The starting design is an antibody Fv modelled against a phage tail E family protein from Rhodospirillaceae. Its heavy chain (HC) runs alongside a strand near the target's N-terminus, while loops from both HC and the light chain (LC) meet the C-terminal helix. Nothing here comes from an assay: the structures and all effects on binding are a model's predictions.

Target sequence: MTNTNTVTVKFKVPLPYGDALLEELTLRKPKAGDLRGLKMSGLIELDVDTILKIVPRIASPHVVEAQLWELEADDLARLSNGVVGFFQ

Starting design: VH: EVQLVESGGGLVQPGGSLRLSCAASGFTFSSYGMHWVRQAPGKGLEWVAYISYDEYILYYADSVKGRFTISADTSKNTAYLQMNSLRAEDTAVYYCARDRDPYNYTKAILAYWGQGTLVTVSS VL: DIQMTQSPSSLSASVGDRVTITCRASQSFGINVAWYQQKPGKAPKLLIYSNNKLQSGVPSRFSGSRSGTDFTLTISSLQPEDFATYYCQQENIGSGTFGQGTKVEIK

Predicted structure:
């Protein structure tokens, strides 16, 4: 039996998503394959480049890194904390 | 003094719904994250859900994802747990609990607890 | 996928005894542990947080420590009010779980 907690991060400023707006993302707990090419120190220290690379690997609905560049800074900070909550 | 008071528990049929409330007082409600933790009769503690102090980060245990929704209403100093599609295994005492530290997104340190409210899911 | 394995599941002790309860985490990286006391019919009470920090109002006979993946709660001299069930809990919200509990009973 696997405990696979998920996190939902709501955006204060909805993210452009095609012709629609994305009001939130749900992240699953990362597995080893999701971490390939990333440094754990980058995740724990909330490194923006590291966060923007891992989120597309674990997010629902599917997003690409370029879409995430439209996040407001406070929404990015909250998304980053959602990711790091799986490790800290 | 910090107080948390749960309400809304009761007997419900499988597939039914209940909404639990956690009325809070004695602290700045919007500064602290809130948790729900349950305990089945004779069993241990199981973390259920979390909402951050600013309400933008929500965590759910996999056993309740898609069925339970945590929310908060700062104007009423109250956190909620909406429970849908209830099952016999959801039978438990449900506690609400507050984070020890304000403005925290990542650490679940449950310093203050309510008295709990019993939910029984039975045919 | 962090699991907390608590041992023993129960123990019997006398007033004045030194009691040690252990939680083992499935991994050691990034793990901090809290300890809770629960008496029948009551909500849990936080004793120790972040492995070894004593919560305000908790007697100093309670202490916590860590060695690798083993996290330990110690009661240096058991008192009558300490007969209860004790839970460890991994503090990371996205990965946190409780141990199954240790019941401390009067011998």
């Amino acid at each position: 039996m696997t405990n696979t907690n998920t996190v939902t991060v709501k955006f204060k400023v909805p993210l452009p998503y095609g012709d629609a707006l994305l009001e939130e993302l749900t992240l699953r707990k990362p597995k080893a394959g999701d971490l390939r090419g990333l440094k754990m120190s980058g995740l724990i220290e909330l490194d923006v480049d590291t966060i923007l690379k891992i989120v597309p690997r674990i997010a629902s609905p599917h997003v690409v890194e370029a879409q995430l560049w439209e996040l407001e800074a406070d929404d990015l900070a909250r998304l980053s904390n959602g990711v790091v909550g799986f490790f800290q | 003094e910090v107080q948390l008071v749960e309400s809304g528990g009761g007997l419900v049929q499988p597939g039914g719904s209940l909404r639990l409330s956690c009325a809070a007082s004695g602290f700045t409600f919007s500064s602290y994250g809130m948790h729900w933790v349950r305990q089945a009769p004779g069993k241990g503690l199981e973390w259920v859900a979390y909402i951050s102090y600013d309400e933008y980060i929500l965590y759910y245990a996999d056993s309740v994802k898609g069925r339970f929704t945590i929310s908060a209403d700062t104007s009423k100093n109250t956190a909620y747990l909406q429970m849908n599609s209830l099952r016999a295994e959801d039978t438990a005492v449900y506690y609400c609990a507050r984070d020890r530290d304000p403005y925290n997104y990542t650490k679940a340190i449950l310093a203050y607890w309510g008295q709990g409210t019993l939910v029984t899911v039975s045919s | 996928d962090i699991q907390m394995t608590q041992s023993p599941s129960s123990l019997s002790a006398s007033v004045g005894d030194r009691v040690t309860i252990t939680c083992r985490a499935s991994q050691s990286f990034g793990i901090n542990v809290a300890w809770y006391q629960q008496k029948p019919g009551k909500a849990p009470k936080l004793l120790i947080y972040s492995n070894n920090k004593l919560q305000s109002g908790v007697p100093s006979r309670f202490s916590g420590s860590r060695s690798g993946t083993d996290f330990t709660l110690t009661i240096s001299s058991l008192q009558p009010e300490d007969f209860a069930t004790y839970y460890c809990q991994q503090e990371n919200i996205g990965s946190g779980t409780f141990g199954q509990g240790t019941k401390v009973e009067i011998k």

Numbering is sequential along each chain rather than by an antibody scheme, and residues without an HC or LC label are the target's. HC Tyr56, HC Leu58 and HC Tyr60 make backbone hydrogen bonds with Lys10, Thr8 and Thr6, pairing with the strand as in a β-sheet. HC Asp54 forms a salt bridge with Arg78, CDR-H3 touches Asn81, Gly85 and Gln88, and CDR-L3 reaches both Asn5 and the end of the helix. This design is the first template, meaning the best so far, on which each variant is built and against which it is judged.

The first variant is HC Y56I, in CDR-H2, where the tyrosine pairs with the Lys10 backbone and rests against Lys10, Lys12 and Arg78. The result is a large predicted loss. The model cannot place the variant reliably. A flat ring suits the long hydrocarbon stems and charged tips of lysine and arginine, and a short, branched isoleucine probably cannot cover them.

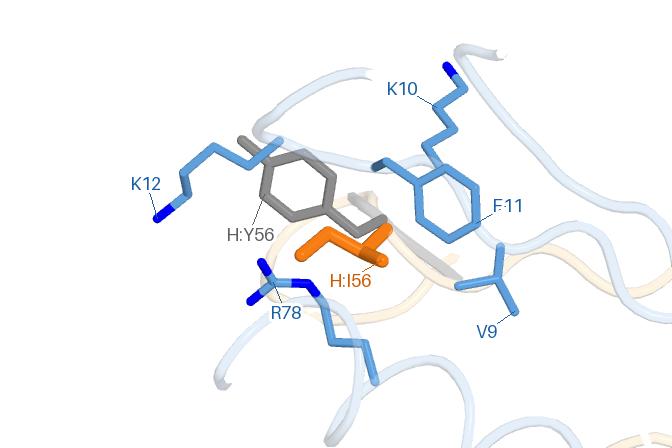
HC Y56I laid onto the template's pose near Lys10, Lys12 and Arg78, with the old side chain gray, the new one orange and the target blue. Throughout, dashed lines are the polar contacts of just the one model drawn; the description keeps to bonds found in a majority of the models.

HC Y59R and HC Y105R come together. In CDR-H2, HC Tyr59 touches Val7 and hydrogen-bonds to the Gly82 backbone; in CDR-H3, HC Tyr105 leans on Asn81. The pair gives a predicted loss. Its binding mode is uncertain. Two new positive charges may be unwelcome on a surface that already carries Arg78, but neither mutation can be blamed alone.

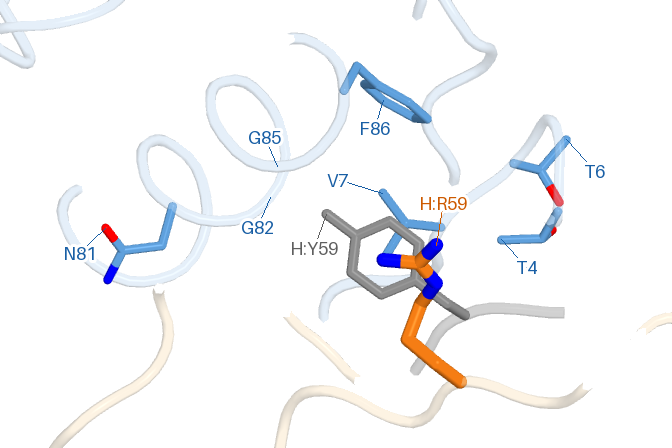
HC Y59R with Val7, Asn81, Gly82, Gly85 and Phe86.

HC Y105H changes only the tyrosine beside Asn81. Predicted binding is essentially unchanged, and the template stays. The histidine keeps that contact and adds a hydrogen bond to Asn81. Nearby, HC Thr106 picks up Val84, and LC Asp1 replaces HC Asp62 in bonding to Thr4. The position evidently accepts a smaller ring, with no clear reward for the added bond.

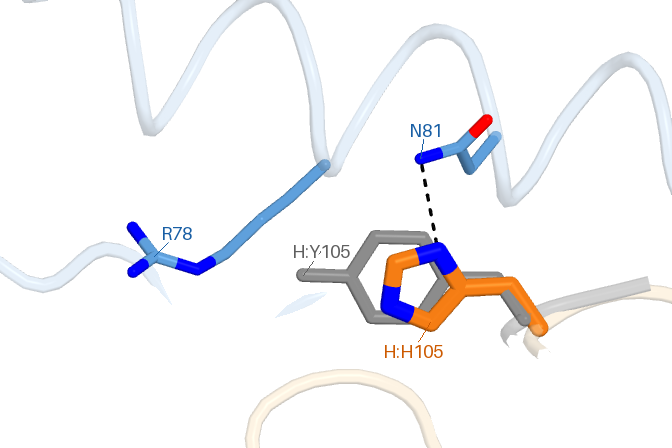
HC Y105H with Arg78 and Asn81.

HC E55D shortens a CDR-H2 glutamate that only grazes Lys10. The prediction is neutral, so the mutation is not kept. Aspartate grazes Lys10 too, as fits a peripheral site where the charge is preserved. A few contacts elsewhere, with Met40, Gly85 and Phe86, drop out at no apparent net cost.

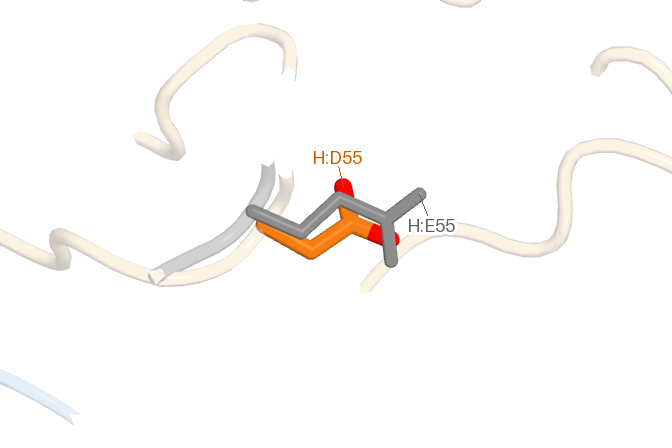
HC E55D, with no target residue close enough to be drawn.

In CDR-H3, HC K107Y replaces a lysine that hydrogen-bonds to the backbone of Gln88, the target's terminal residue. A large predicted loss follows. No dependable placement emerges. A flexible, positive side chain is a natural partner for backbone oxygens at a chain's end, and a stiff ring may miss them or disturb the loop.

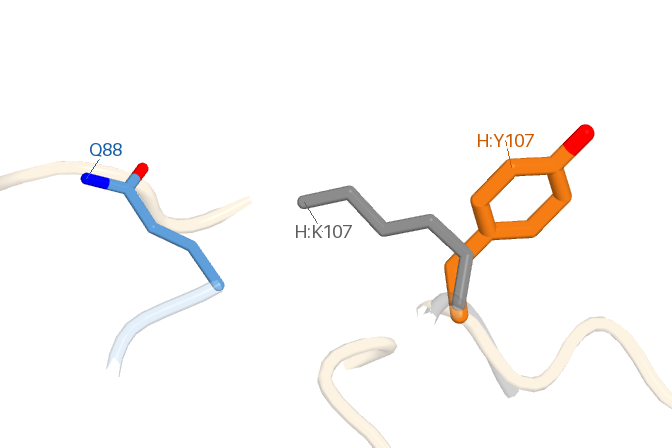
HC K107Y with Gln88.

LC N92I alters a CDR-L3 asparagine that touches Gln88 and hydrogen-bonds to the backbones of Phe87 and Gln88. This is a predicted gain, and the variant becomes the template. Isoleucine gives up those bonds and lies against both residues, suggesting that nonpolar contact serves better beside the phenylalanine. The wider interface also adjusts: HC Tyr59 gains Gly85, HC Asp62 trades its Thr4 bond for contacts with Asn3 and Asn5, and HC Trp47 leaves Asn5. Even the HC Asp54 salt bridge to Arg78 disappears, so it seems dispensable.

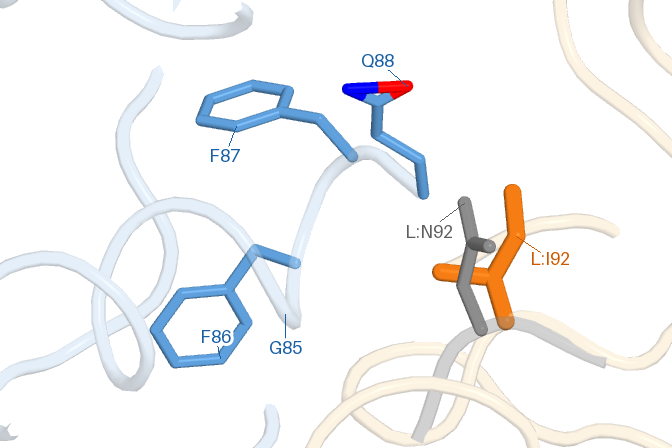
LC N92I with Gly85, Phe86, Phe87 and Gln88.

LC G96A adds a methyl group to a CDR-L3 glycine that has no consistent target contact. The model returns a predicted gain, and the mutation is carried forward. Alanine only brushes Asn5, and LC Ser95 loses its bond to the Phe86 backbone, so the contacts do not explain the result. Alanine allows fewer backbone conformations and may steady the loop.

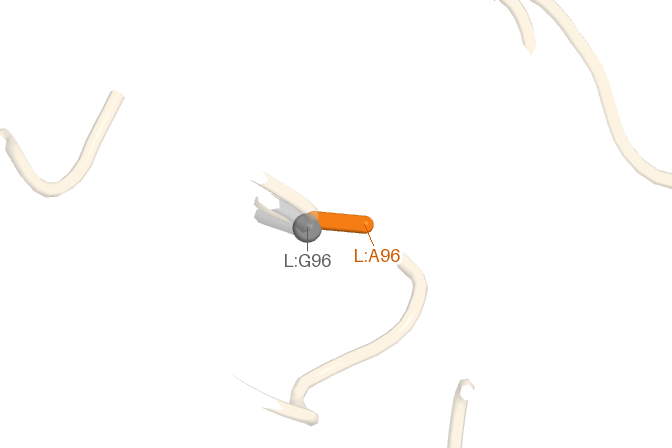
LC G96A, with no target residue close enough to be drawn.

HC I57L is paired with HC Y105L. The CDR-H2 isoleucine contacts Arg78 in the starting design, and the tyrosine sits against Asn81. Together they bring a predicted gain, and both enter the template. HC Leu57 now meets Val9, Asn81 and Gly82, while HC Leu105 retains Asn81. HC Tyr59 loses some packing against Gly82 but still bonds to its backbone. Leucine branches farther from the backbone than isoleucine and may fit better between strand and helix, though the credit belongs to the pair.

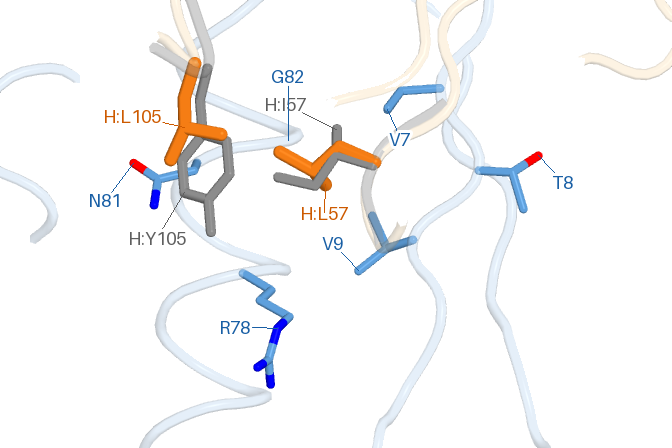
HC I57L and HC Y105L with Val9, Arg78, Asn81 and Gly82.

HC Y56E puts an acid in place of the ring lying against Lys10, Lys12 and Arg78. It produces a large predicted loss. The variant has no trustworthy binding mode, although glutamate complements the charge of all three neighbors. Taken with the isoleucine result, this suggests that the site needs a broad aromatic face, for which neither charge nor hydrophobicity alone substitutes.

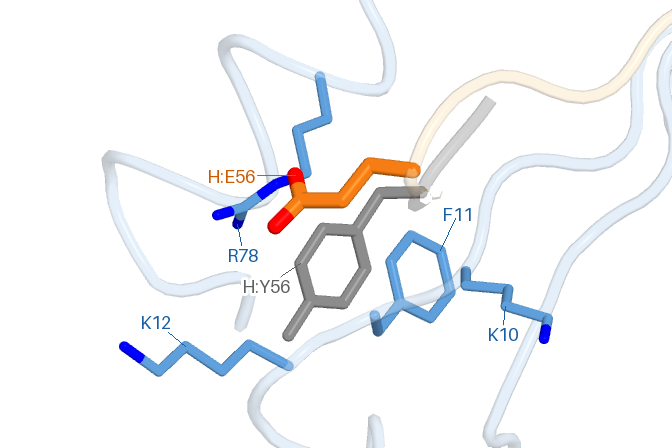
HC Y56E laid onto the template's pose near Lys10, Phe11, Lys12 and Arg78.

HC L57F and HC L58Y enlarge two adjacent leucines. The first touches Val9, Asn81 and Gly82; the second lies against Thr8 and pairs with its backbone. The outcome is a large predicted loss. The position of the Fv becomes uncertain. Either ring could crowd the interface and upset the strand pairing, and this variant cannot separate them.

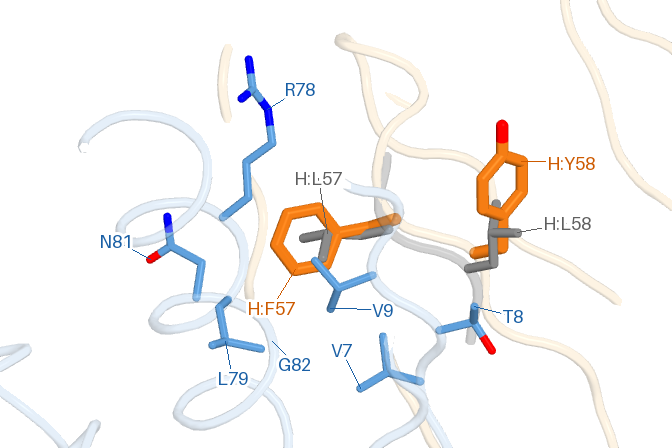
HC L57F and HC L58Y with Thr8, Val9, Arg78, Asn81 and Gly82.

LC G94L gives a side chain to the CDR-L3 glycine whose backbone hydrogen-bonds to Asn5 and Gly85. A large predicted loss results. The model finds no convincing complex. Glycine probably lets the loop approach both target segments so closely that leucine has no room, or permits a backbone turn that other residues resist.

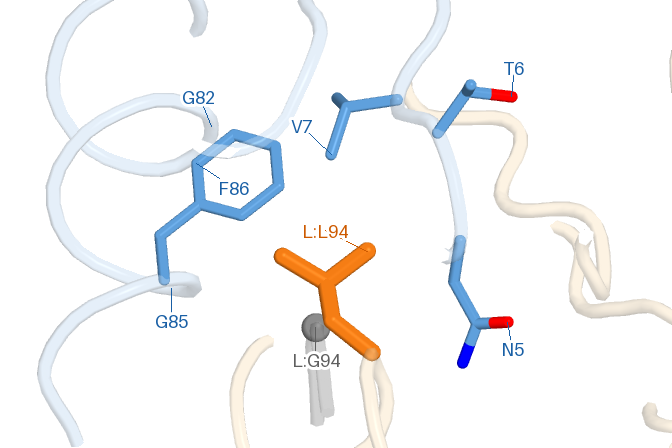
LC G94L with Asn5, Val7, Gly85 and Phe86.

HC Y59Q is combined with LC G94W. In this template the tyrosine touches Val7, Gly85 and Phe86 and bonds to the Asn81 and Gly82 backbones, while the glycine links Asn5 and Gly85. The combination is a large predicted loss. Its placement is unreliable. Since leucine alone is costly at LC position 94, the bulkier tryptophan could account for this, leaving the glutamine's effect unknown.

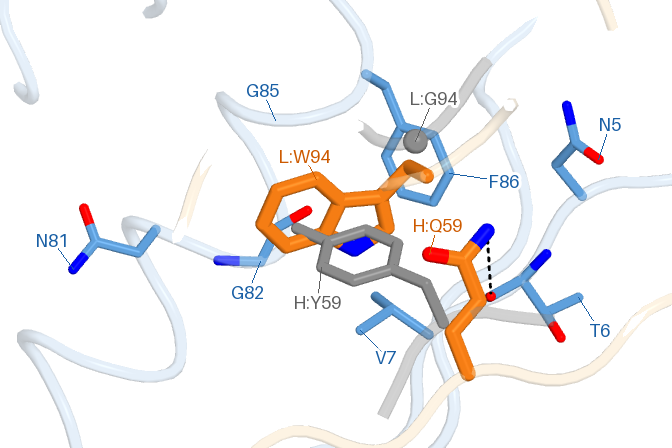
HC Y59Q and LC G94W with Asn5, Val7, Asn81, Gly82, Gly85 and Phe86.

HC T106I swaps the hydroxyl of a CDR-H3 threonine, now resting against Gln88, for an ethyl group. The change gives a predicted loss. Isoleucine makes only glancing contact with Gly85 and Gln88. A small, polar side chain probably sits more easily against this polar end of the target.

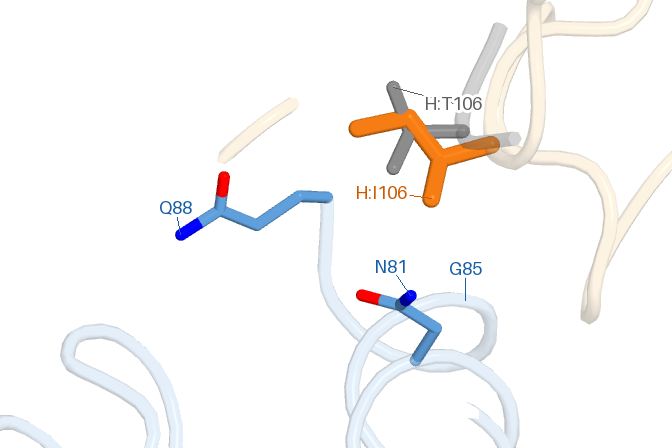
HC T106I with Asn81, Gly85 and Gln88.

LC G30P changes a CDR-L1 glycine with no persistent target contact. The model reports a large predicted loss. Proline makes no lasting contact either, so the contacts offer no explanation. Its ring restricts the backbone and removes an amide hydrogen, which may distort CDR-L1 and the neighboring CDR-L3.

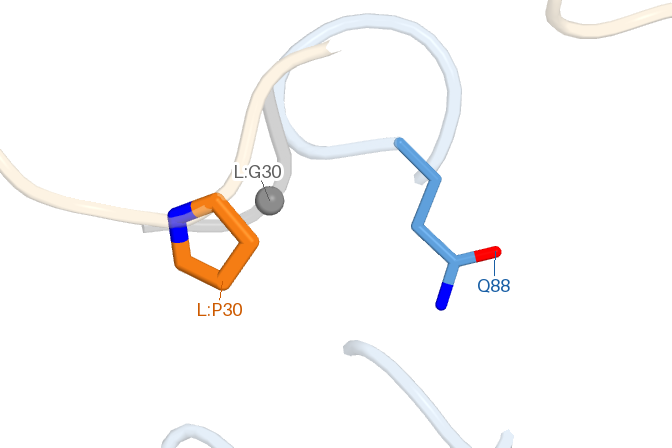
LC G30P with Gln88.

HC L57Y replaces just the leucine nestled among Val9, Asn81 and Gly82. This gives a large predicted loss. The complex cannot be modelled with confidence. A ring here is costly even with HC Leu58 intact, which fits the earlier phenylalanine variant and suggests a space sized for an aliphatic side chain.

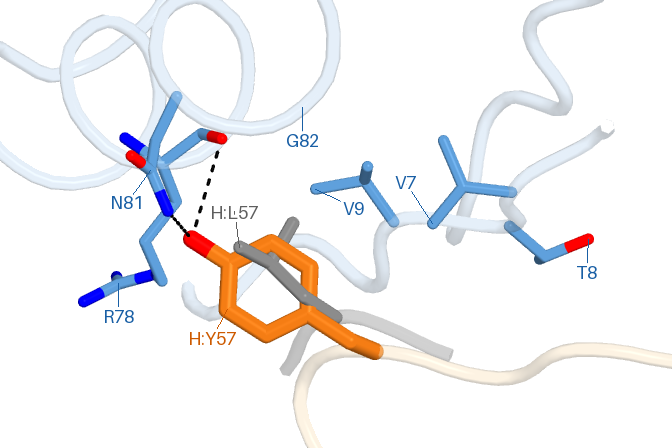
HC L57Y with Val9, Arg78, Asn81 and Gly82.

HC Y59A comes with LC F29L. The tyrosine spans Val7 and the helix from Asn81 to Phe86; the CDR-L1 phenylalanine, initially against Met40 and Ile44, has no regular contact in this template. The two yield a large predicted loss. Alanine retains only Val7, while LC Leu29 reaches Met40. HC Leu57 loses Asn81, and LC Ile93 exchanges its Gly85 contact for a backbone bond to Asn5. Removing the tyrosine's link to the helix is a plausible cause, but is not tested alone.

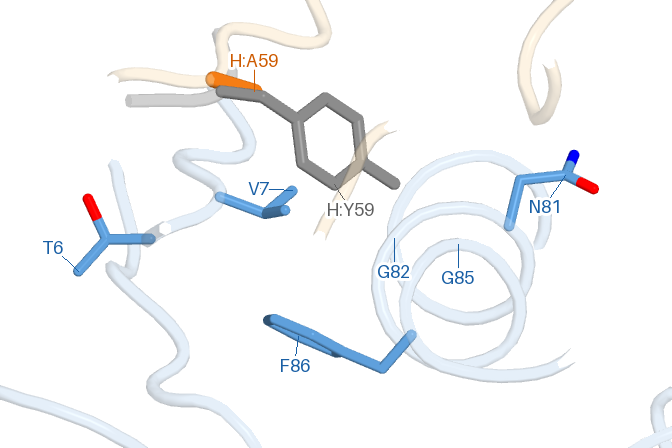
HC Y59A with Val7, Asn81, Gly82, Gly85 and Phe86.

The best design overall carries HC I57L, HC Y105L, LC N92I and LC G96A. It shows a large predicted gain over the start, with a confidently modelled interface.

Final design: VH: EVQLVESGGGLVQPGGSLRLSCAASGFTFSSYGMHWVRQAPGKGLEWVAYISYDEYLLYYADSVKGRFTISADTSKNTAYLQMNSLRAEDTAVYYCARDRDPYNLTKAILAYWGQGTLVTVSS VL: DIQMTQSPSSLSASVGDRVTITCRASQSFGINVAWYQQKPGKAPKLLIYSNNKLQSGVPSRFSGSRSGTDFTLTISSLQPEDFATYYCQQEIIGSATFGQGTKVEIK

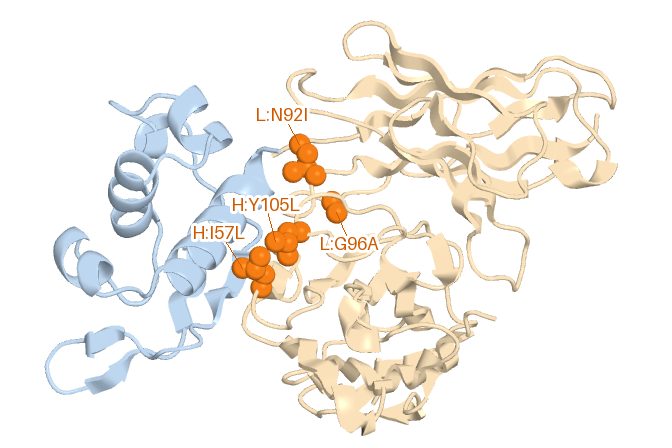
The whole final complex, with the target pale blue, the binder pale orange and side chains that differ from the start as orange spheres.

For this target, the predictions favor a binder that pairs with the backbone of Thr6, Thr8 and Lys10 while also holding the C-terminal helix. They favor an aromatic ring at HC 56 against Lys10, Lys12 and Arg78, and leucine at HC 57 between Val9 and Gly82. Tyrosine at HC 59 bridges strand and helix and appears worth keeping, although it is only ever replaced alongside another mutation. In CDR-L3, the preference is for a nonpolar side chain at LC 92 against Phe86, Phe87 and Gln88, glycine at LC 94 for close backbone bonding, and alanine at LC 96. HC 105 accepts tyrosine, histidine or leucine beside Asn81, while HC 106 prefers the small, polar threonine to isoleucine.

The predictions argue against losing the ring at HC 56, even for a complementary charge, and against rings at HC 57, bulk at LC 94, tyrosine at HC 107 and proline at LC 30. Overall, they reward side chains that fit closely and preserve the backbone pairing more than an added hydrogen bond or opposite charge.